User: I have a TF-B3 domain-containing protein from Corchorus, possibly just one domain of it, and an 82-residue minibinder.
Target: MKLFEKVLTQTDIEKRLAVPTASLPQLGFGNGHANHYVDLVVKDSTERVWSFRCSTRLTGNHPKPYLSSGWLEFVQTKGLAINDVLHLYKEEDEASGAQFRIKVQRNISLFGQPIWADL
Starting design: QEEEEEEEIVREPQELIKLSIEQLLNFIKKNYSKFKKMPIKTRRYFFRELKRYFYYTKRPRREYSEEAEEILELLEELEEAQ

Structure prediction before any mutation:
């Protein structure tokens, strides 16, 4: 099940990934816990496991969730850039050991046609 | 027509070289059949240029890997007339 899809911005690449607020329940926020963060275990398309911290303040009028811990390492390892597209899915295979799956793609134009490269 | 395609292809190898070795290998494998369907002159030119950029940018003599060797093999196959 897809939680969100996002075109990466300069802030996402340089500082932190802003996360759509609508995805918070699927990330584990709002289960009666007053948590300021949730740690995520995420598997990429190469089956590598990543740990991210999703932080937000749930007591404010407008929660502003973002990935902080682990995010910039992911950016650097994958060589992510502005306009790359990130997809986050809920892991459907309980045997995988991860909670979520992440896919990042880059649009490469060949012969005037878009071809997506998996990163 | 063909001249325009060759010009676009020359610029595009530089964008592919920005991918990591693992990313580039995966990209070539996933799109191999599409590449084989390219017009033969365009395909030979494009993959000859990509191989040239790969040699000079990734420096495979200094950073040997099985993935880099596989990439070179695939590029040579895609450059061939068959």
How does the binder sit?

Reply: Its three helices meet a largely hydrophobic stretch of the target. Binder F27 rests on target L110, I115 and A117, while L16 covers target I108 and L19 covers A117. Binder I9, M38 and T42 gather around target F111, and F35 and F46 touch L110. Binder E12 also touches L110 and hydrogen-bonds to the F111 backbone. Binder Q23 bonds to the target's K78 backbone, and K30 forms a salt bridge with target D118. All structures here, and every gain, loss or tie, are computed estimates rather than measurements.

User: What happens with the binder substitutions E12D, F27L, N31G and T42A?

Reply: The modelled interface deteriorates, and no reliable pose emerges. All four side chains shrink, which may leave gaps over target L110, F111 and I115. Glycine could also loosen the second helix.

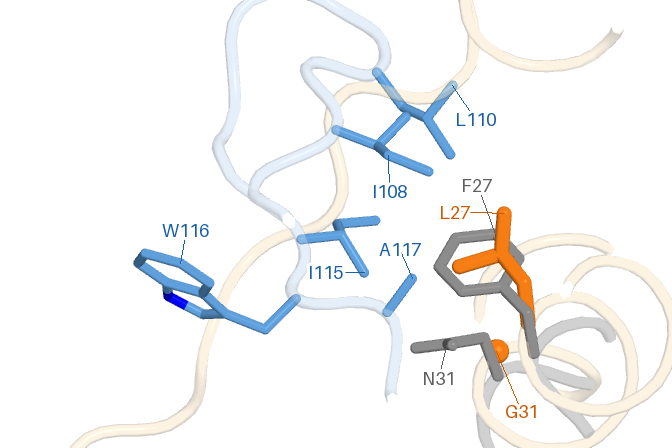
F27L and N31G near target L110, I115 and A117, overlaid on the earlier pose, with old side chains gray, new ones orange and target residues blue. Each close-up shows one of several predicted models, with close polar atoms joined by dashes; the text counts only contacts that most of the models share.

User: And E12Q, L19K and F27L?

Reply: The deterioration is large, with no trustworthy placement of the binder. L19K puts a charge where leucine covers target A117, a plausible cost, though it is not tested alone.

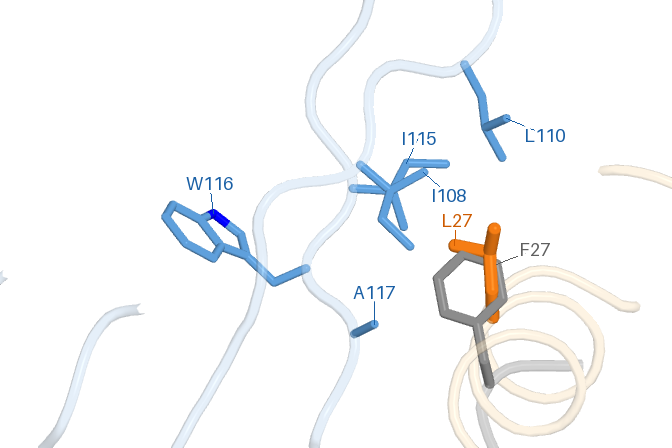
F27L overlaid on the earlier pose, with target L110, I115 and A117.

User: What about E12R, Q23D and K30N?

Reply: The modelled interface deteriorates sharply, and the pose becomes uncertain. The original residues supply the bonds to target F111, K78 and D118. Reversing one charge, adding another and removing a third may disturb them all.

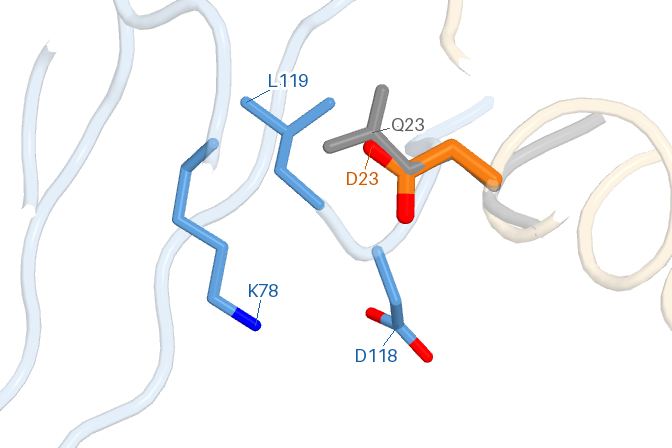
Q23D overlaid on the earlier pose, with target K78, D118 and L119.

User: How does a variant with I17M, N31I, F35L and P60R fare?

Reply: The modelled interface improves, and this becomes the working design. Binder N31 only grazes target I115, whereas isoleucine packs against it, a sensible hydrophobic match. Binder K30 gains a hydrogen bond to the target's W116 backbone, though L35 only brushes L110. Positions 17 and 60 make no lasting contact. N31I is the likeliest contributor, but it is not isolated.

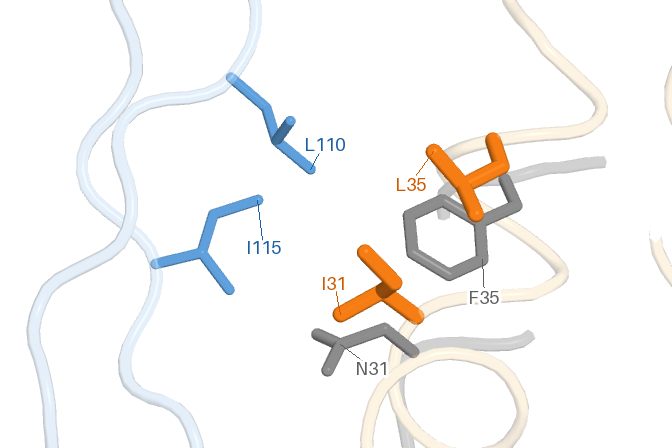
F35L and N31I beside target L110 and I115.

User: From there, what do E12H, K18L, I31F and M38D do?

Reply: They bring a steep deterioration and no dependable pose. Aspartate replaces the methionine lying on target F111, and phenylalanine may be too bulky for isoleucine's place on I115.

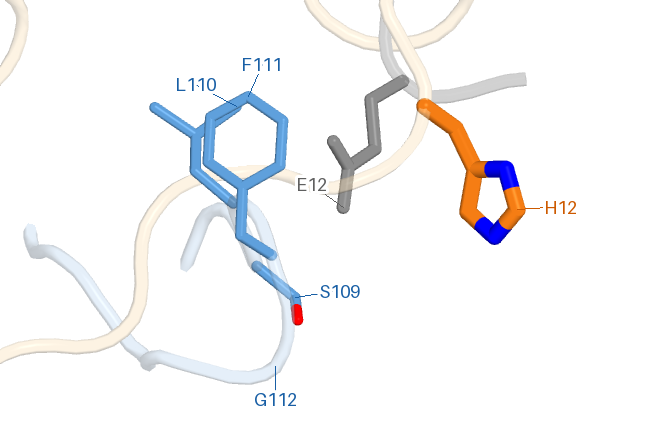
E12H overlaid on the earlier pose, with target S109, L110 and F111.

User: Suppose the substitutions are L16F, K18A, L19I and F27A.

Reply: The modelled interface deteriorates, and the binder shifts. In the working design, F27 spans target I108, L110, I115, W116 and A117, but alanine just skims L110 and I115. Binder F16 moves from target I108 to L110, I19 keeps only A117, and E12 loses its contacts. New bonds to target R106 and S109 apparently do not compensate.

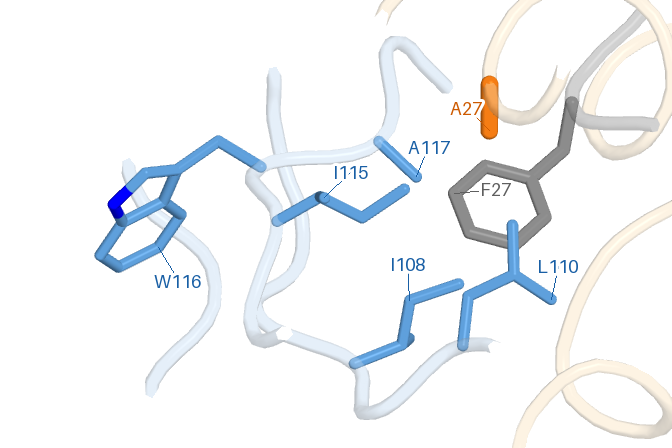
F27A with target I108, L110, I115, W116 and A117.

User: What comes of K18M, F27M, M38V and F46Q?

Reply: A large deterioration follows, without a credible pose. Two rings disappear and position 38 shortens, which probably thins the hydrophobic cover of target L110 and F111.

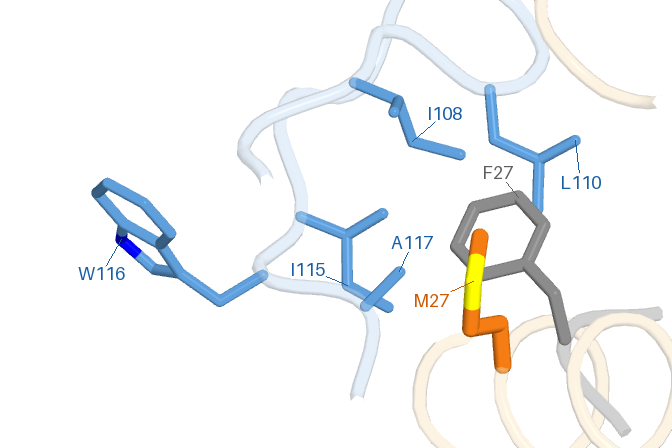
F27M among target I108, L110, I115 and A117.

User: And E12L, F27H and K34R?

Reply: The modelled interface deteriorates heavily, leaving the pose unresolved. Histidine may be too polar for F27's hydrophobic seat, but the residues bonding to target F111 and Q113 change too.

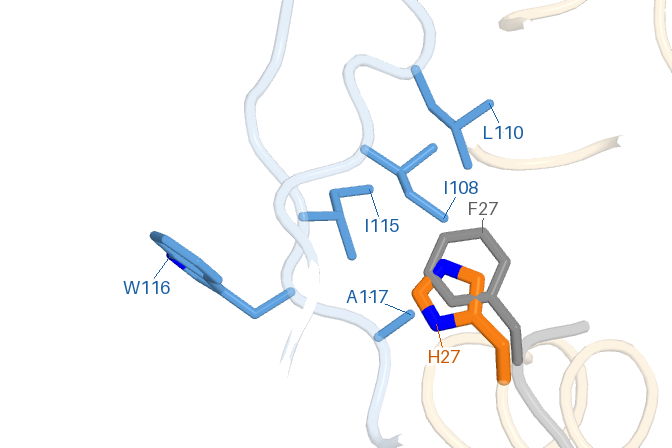
F27H beside target L110, I115 and W116.

User: What about E12L, F27W, K30N and F46W?

Reply: With these, the modelled interface deteriorates. Binder W27 keeps target I108, L110 and A117 but loses I115 and W116, and W46 loses F111. Binder N30 gives up lysine's bonds to target W116 and D118, and L12 makes no stable contact. The larger rings may fit less snugly.

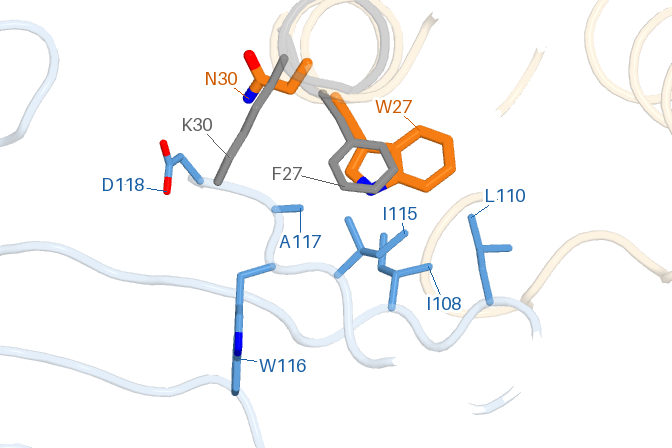
F27W and K30N with target I115, W116, A117 and D118.

User: How do E12Q, F27L, K34R and Y55I compare?

Reply: The modelled interface holds about level, so the working design stays. Binder Q12 touches target L110 without the F111 bond, L27 keeps only A117, and R34 trades the Q113 bond for a faint touch on I115. Position 55 remains out of contact. The contacts do not explain why these losses cost so little.

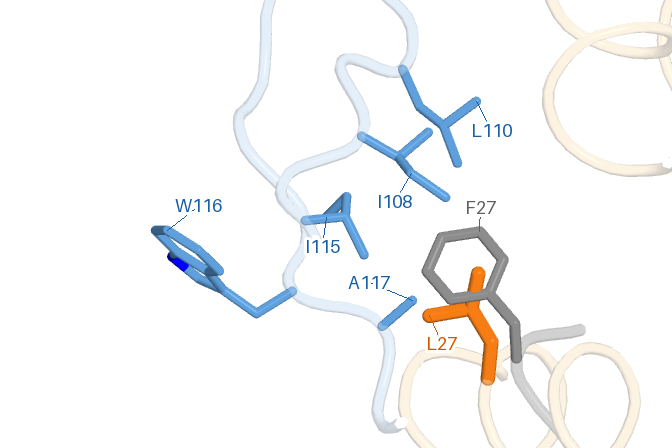
F27L with target I108, L110, I115 and A117.

User: What is the effect of L16K, Q23L and L35G?

Reply: The deterioration is severe, and no pose is convincing. Lysine brings charge to target I108, leucine's side chain cannot bond to the target's K78 backbone, and glycine may weaken the helix.

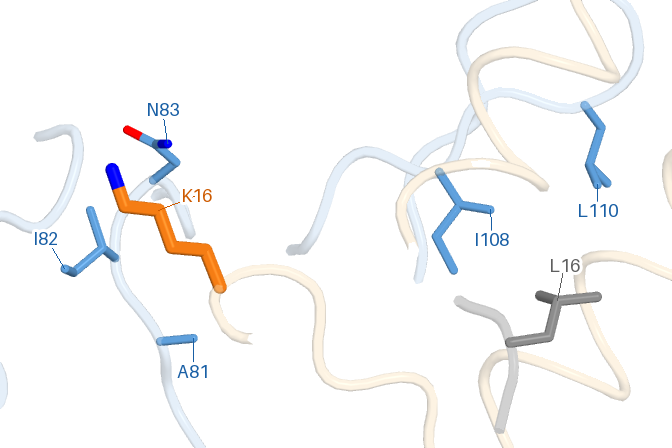
L16K overlaid on the earlier pose, with target N83, I108 and L110.

User: And E12D, L16N, L19H and F27P?

Reply: Again the modelled interface deteriorates greatly, with no reliable pose. Polar residues replace both leucines on target I108, and proline probably distorts the binder's second helix.

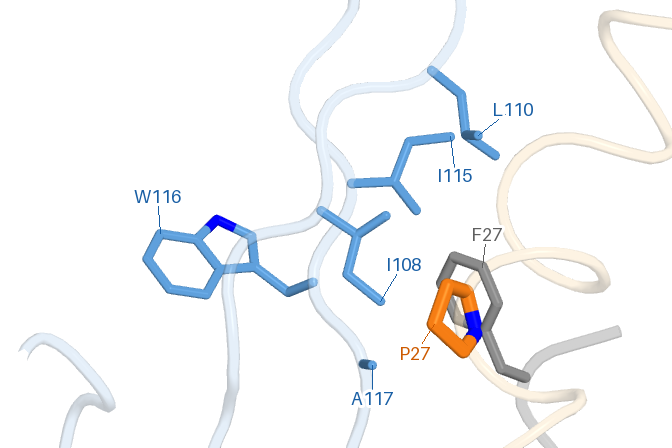
F27P near target I108, I115 and A117.

User: What about E6Q, E12Q, F27L and K34R?

Reply: The modelled interface is essentially unchanged, and nothing carries forward. Binder Q12 again touches target L110, L27 touches A117 and R34 grazes I115. Position 6 makes no contact, and F46 leaves target L110. Leucine thus seems tolerable at 27 in this setting.

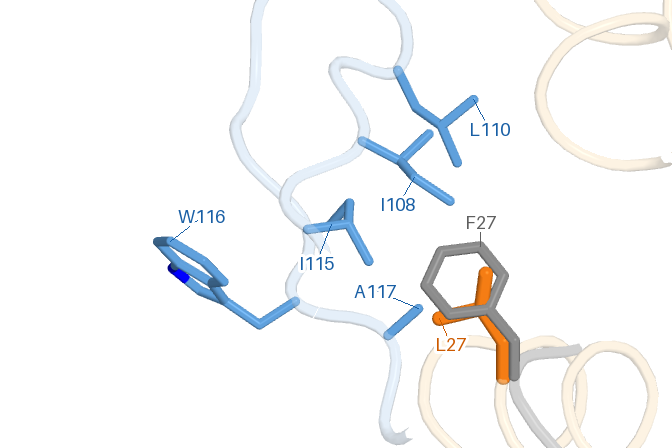
F27L beside target L110, I115, W116 and A117.

User: What do E12L, S20Q and Y53E give?

Reply: The modelled interface improves greatly, making this the working design. Binder L12 exchanges glutamate's hydrogen bond for packing on both target L110 and F111. Q20 reaches the target's T77 backbone, where serine makes no contact, and position 53 stays off the interface. Binder E8 now meets target F111, R11 bonds to the S109 backbone, and I31 adds L110. Binder F27 leaves L110, T42 leaves F111, and K30's salt bridge goes.

Hydrophobic cover and a longer polar reach plausibly help, though neither is isolated. E12L also appears in two variants that deteriorate, both of which replace F27.

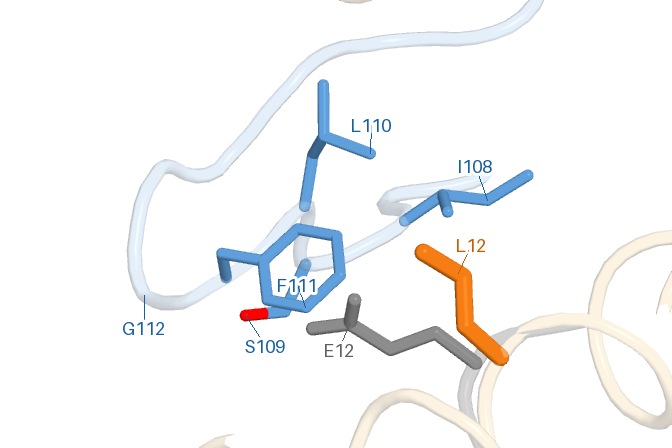
E12L with target S109, L110 and F111.

User: On that design, what about E6Q, Y55K and T57V?

Reply: There is no appreciable change, and the working design stands. None of these positions holds the target before or after. Binder I9 and F46 pick up target F111, while I31 and K34 lose L110.

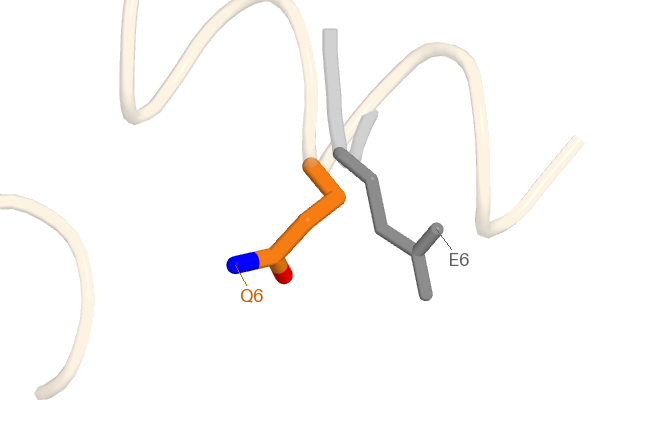
E6Q, with no target residue close enough to draw.

User: And R11K, Q20Y and F27Y?

Reply: The modelled interface deteriorates markedly, and the pose is in doubt. The first two substitutions replace the residues bonding to target S109 and T77, and the third adds a hydroxyl to a hydrophobic contact. Any could contribute.

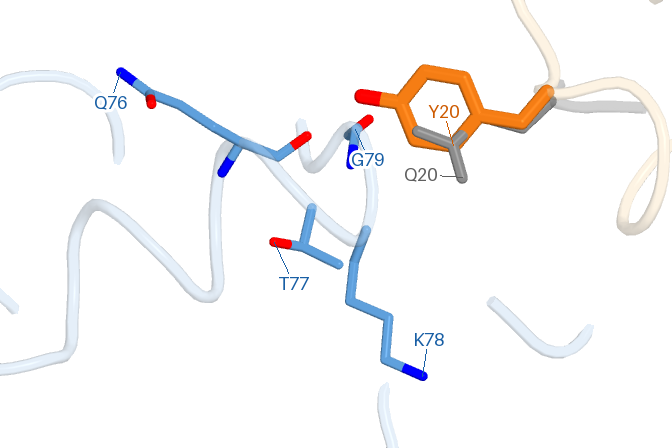
Q20Y overlaid on the earlier pose, with target Q76, T77 and K78.

User: What happens with R11F, L16M and L19F?

Reply: The result is a large deterioration. Binder M16 keeps target I108, and F19 adds L119 to I108 and A117. However, F11 loses the S109 bond, L12 leaves target L110 and F111, and E8 leaves F111. Those losses seem to outweigh the added packing, including new contacts from binder P13, E15 and F27.

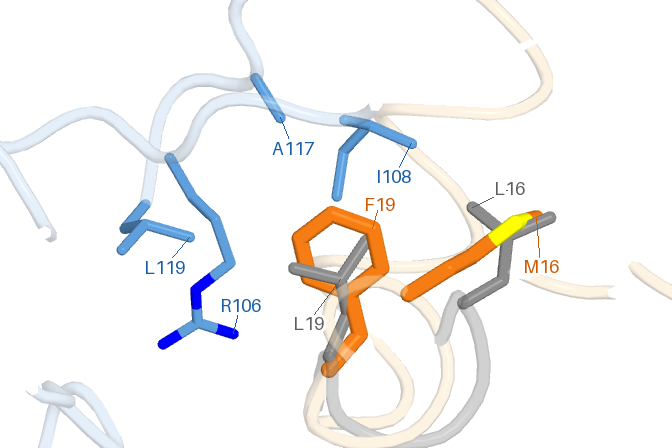
L19F and L16M with target I108, A117 and L119.

User: Which design is best overall?

Reply: It combines I17M, N31I, F35L and P60R with E12L, S20Q and Y53E. Its modelled interface is confidently placed and greatly improved over the start.
Final design: QEEEEEEEIVRLPQELMKLQIEQLLNFIKKIYSKLKKMPIKTRRYFFRELKREFYYTKRRRREYSEEAEEILELLEELEEAQ

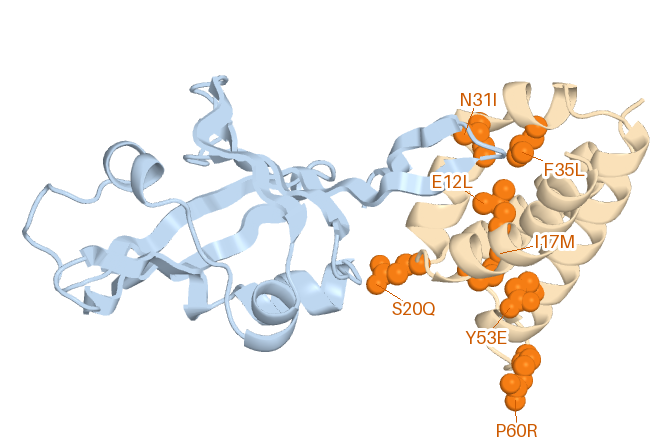
The final complex, with the target pale blue, the binder pale orange and side chains that differ from the start as orange spheres.

User: So what does this target want from a binder?

Reply: The predictions favor hydrophobic cover of its I108 to A117 stretch. That means binder leucines at 12 for target L110 and F111, at 16 for I108, and at 19 for I108 and A117. Phenylalanine at 27 spans target I108 and I115 through A117, although leucine is sometimes tolerated. Binder I31, K34 and L35 add packing on L110, and M38 on F111.

Around this core, they favor long polar side chains that reach the target's backbone: binder R11 to S109, Q20 to T77, Q23 to K78 and K30 to W116. Binder positions 6, 55 and 57 appear permissive.

Variants with charged or polar residues at 16, 19 or 38, glycine or proline in the second helix, or larger rings at 27 all fare worse in the models. Since substitutions always come in groups, these are patterns to avoid rather than established individual effects.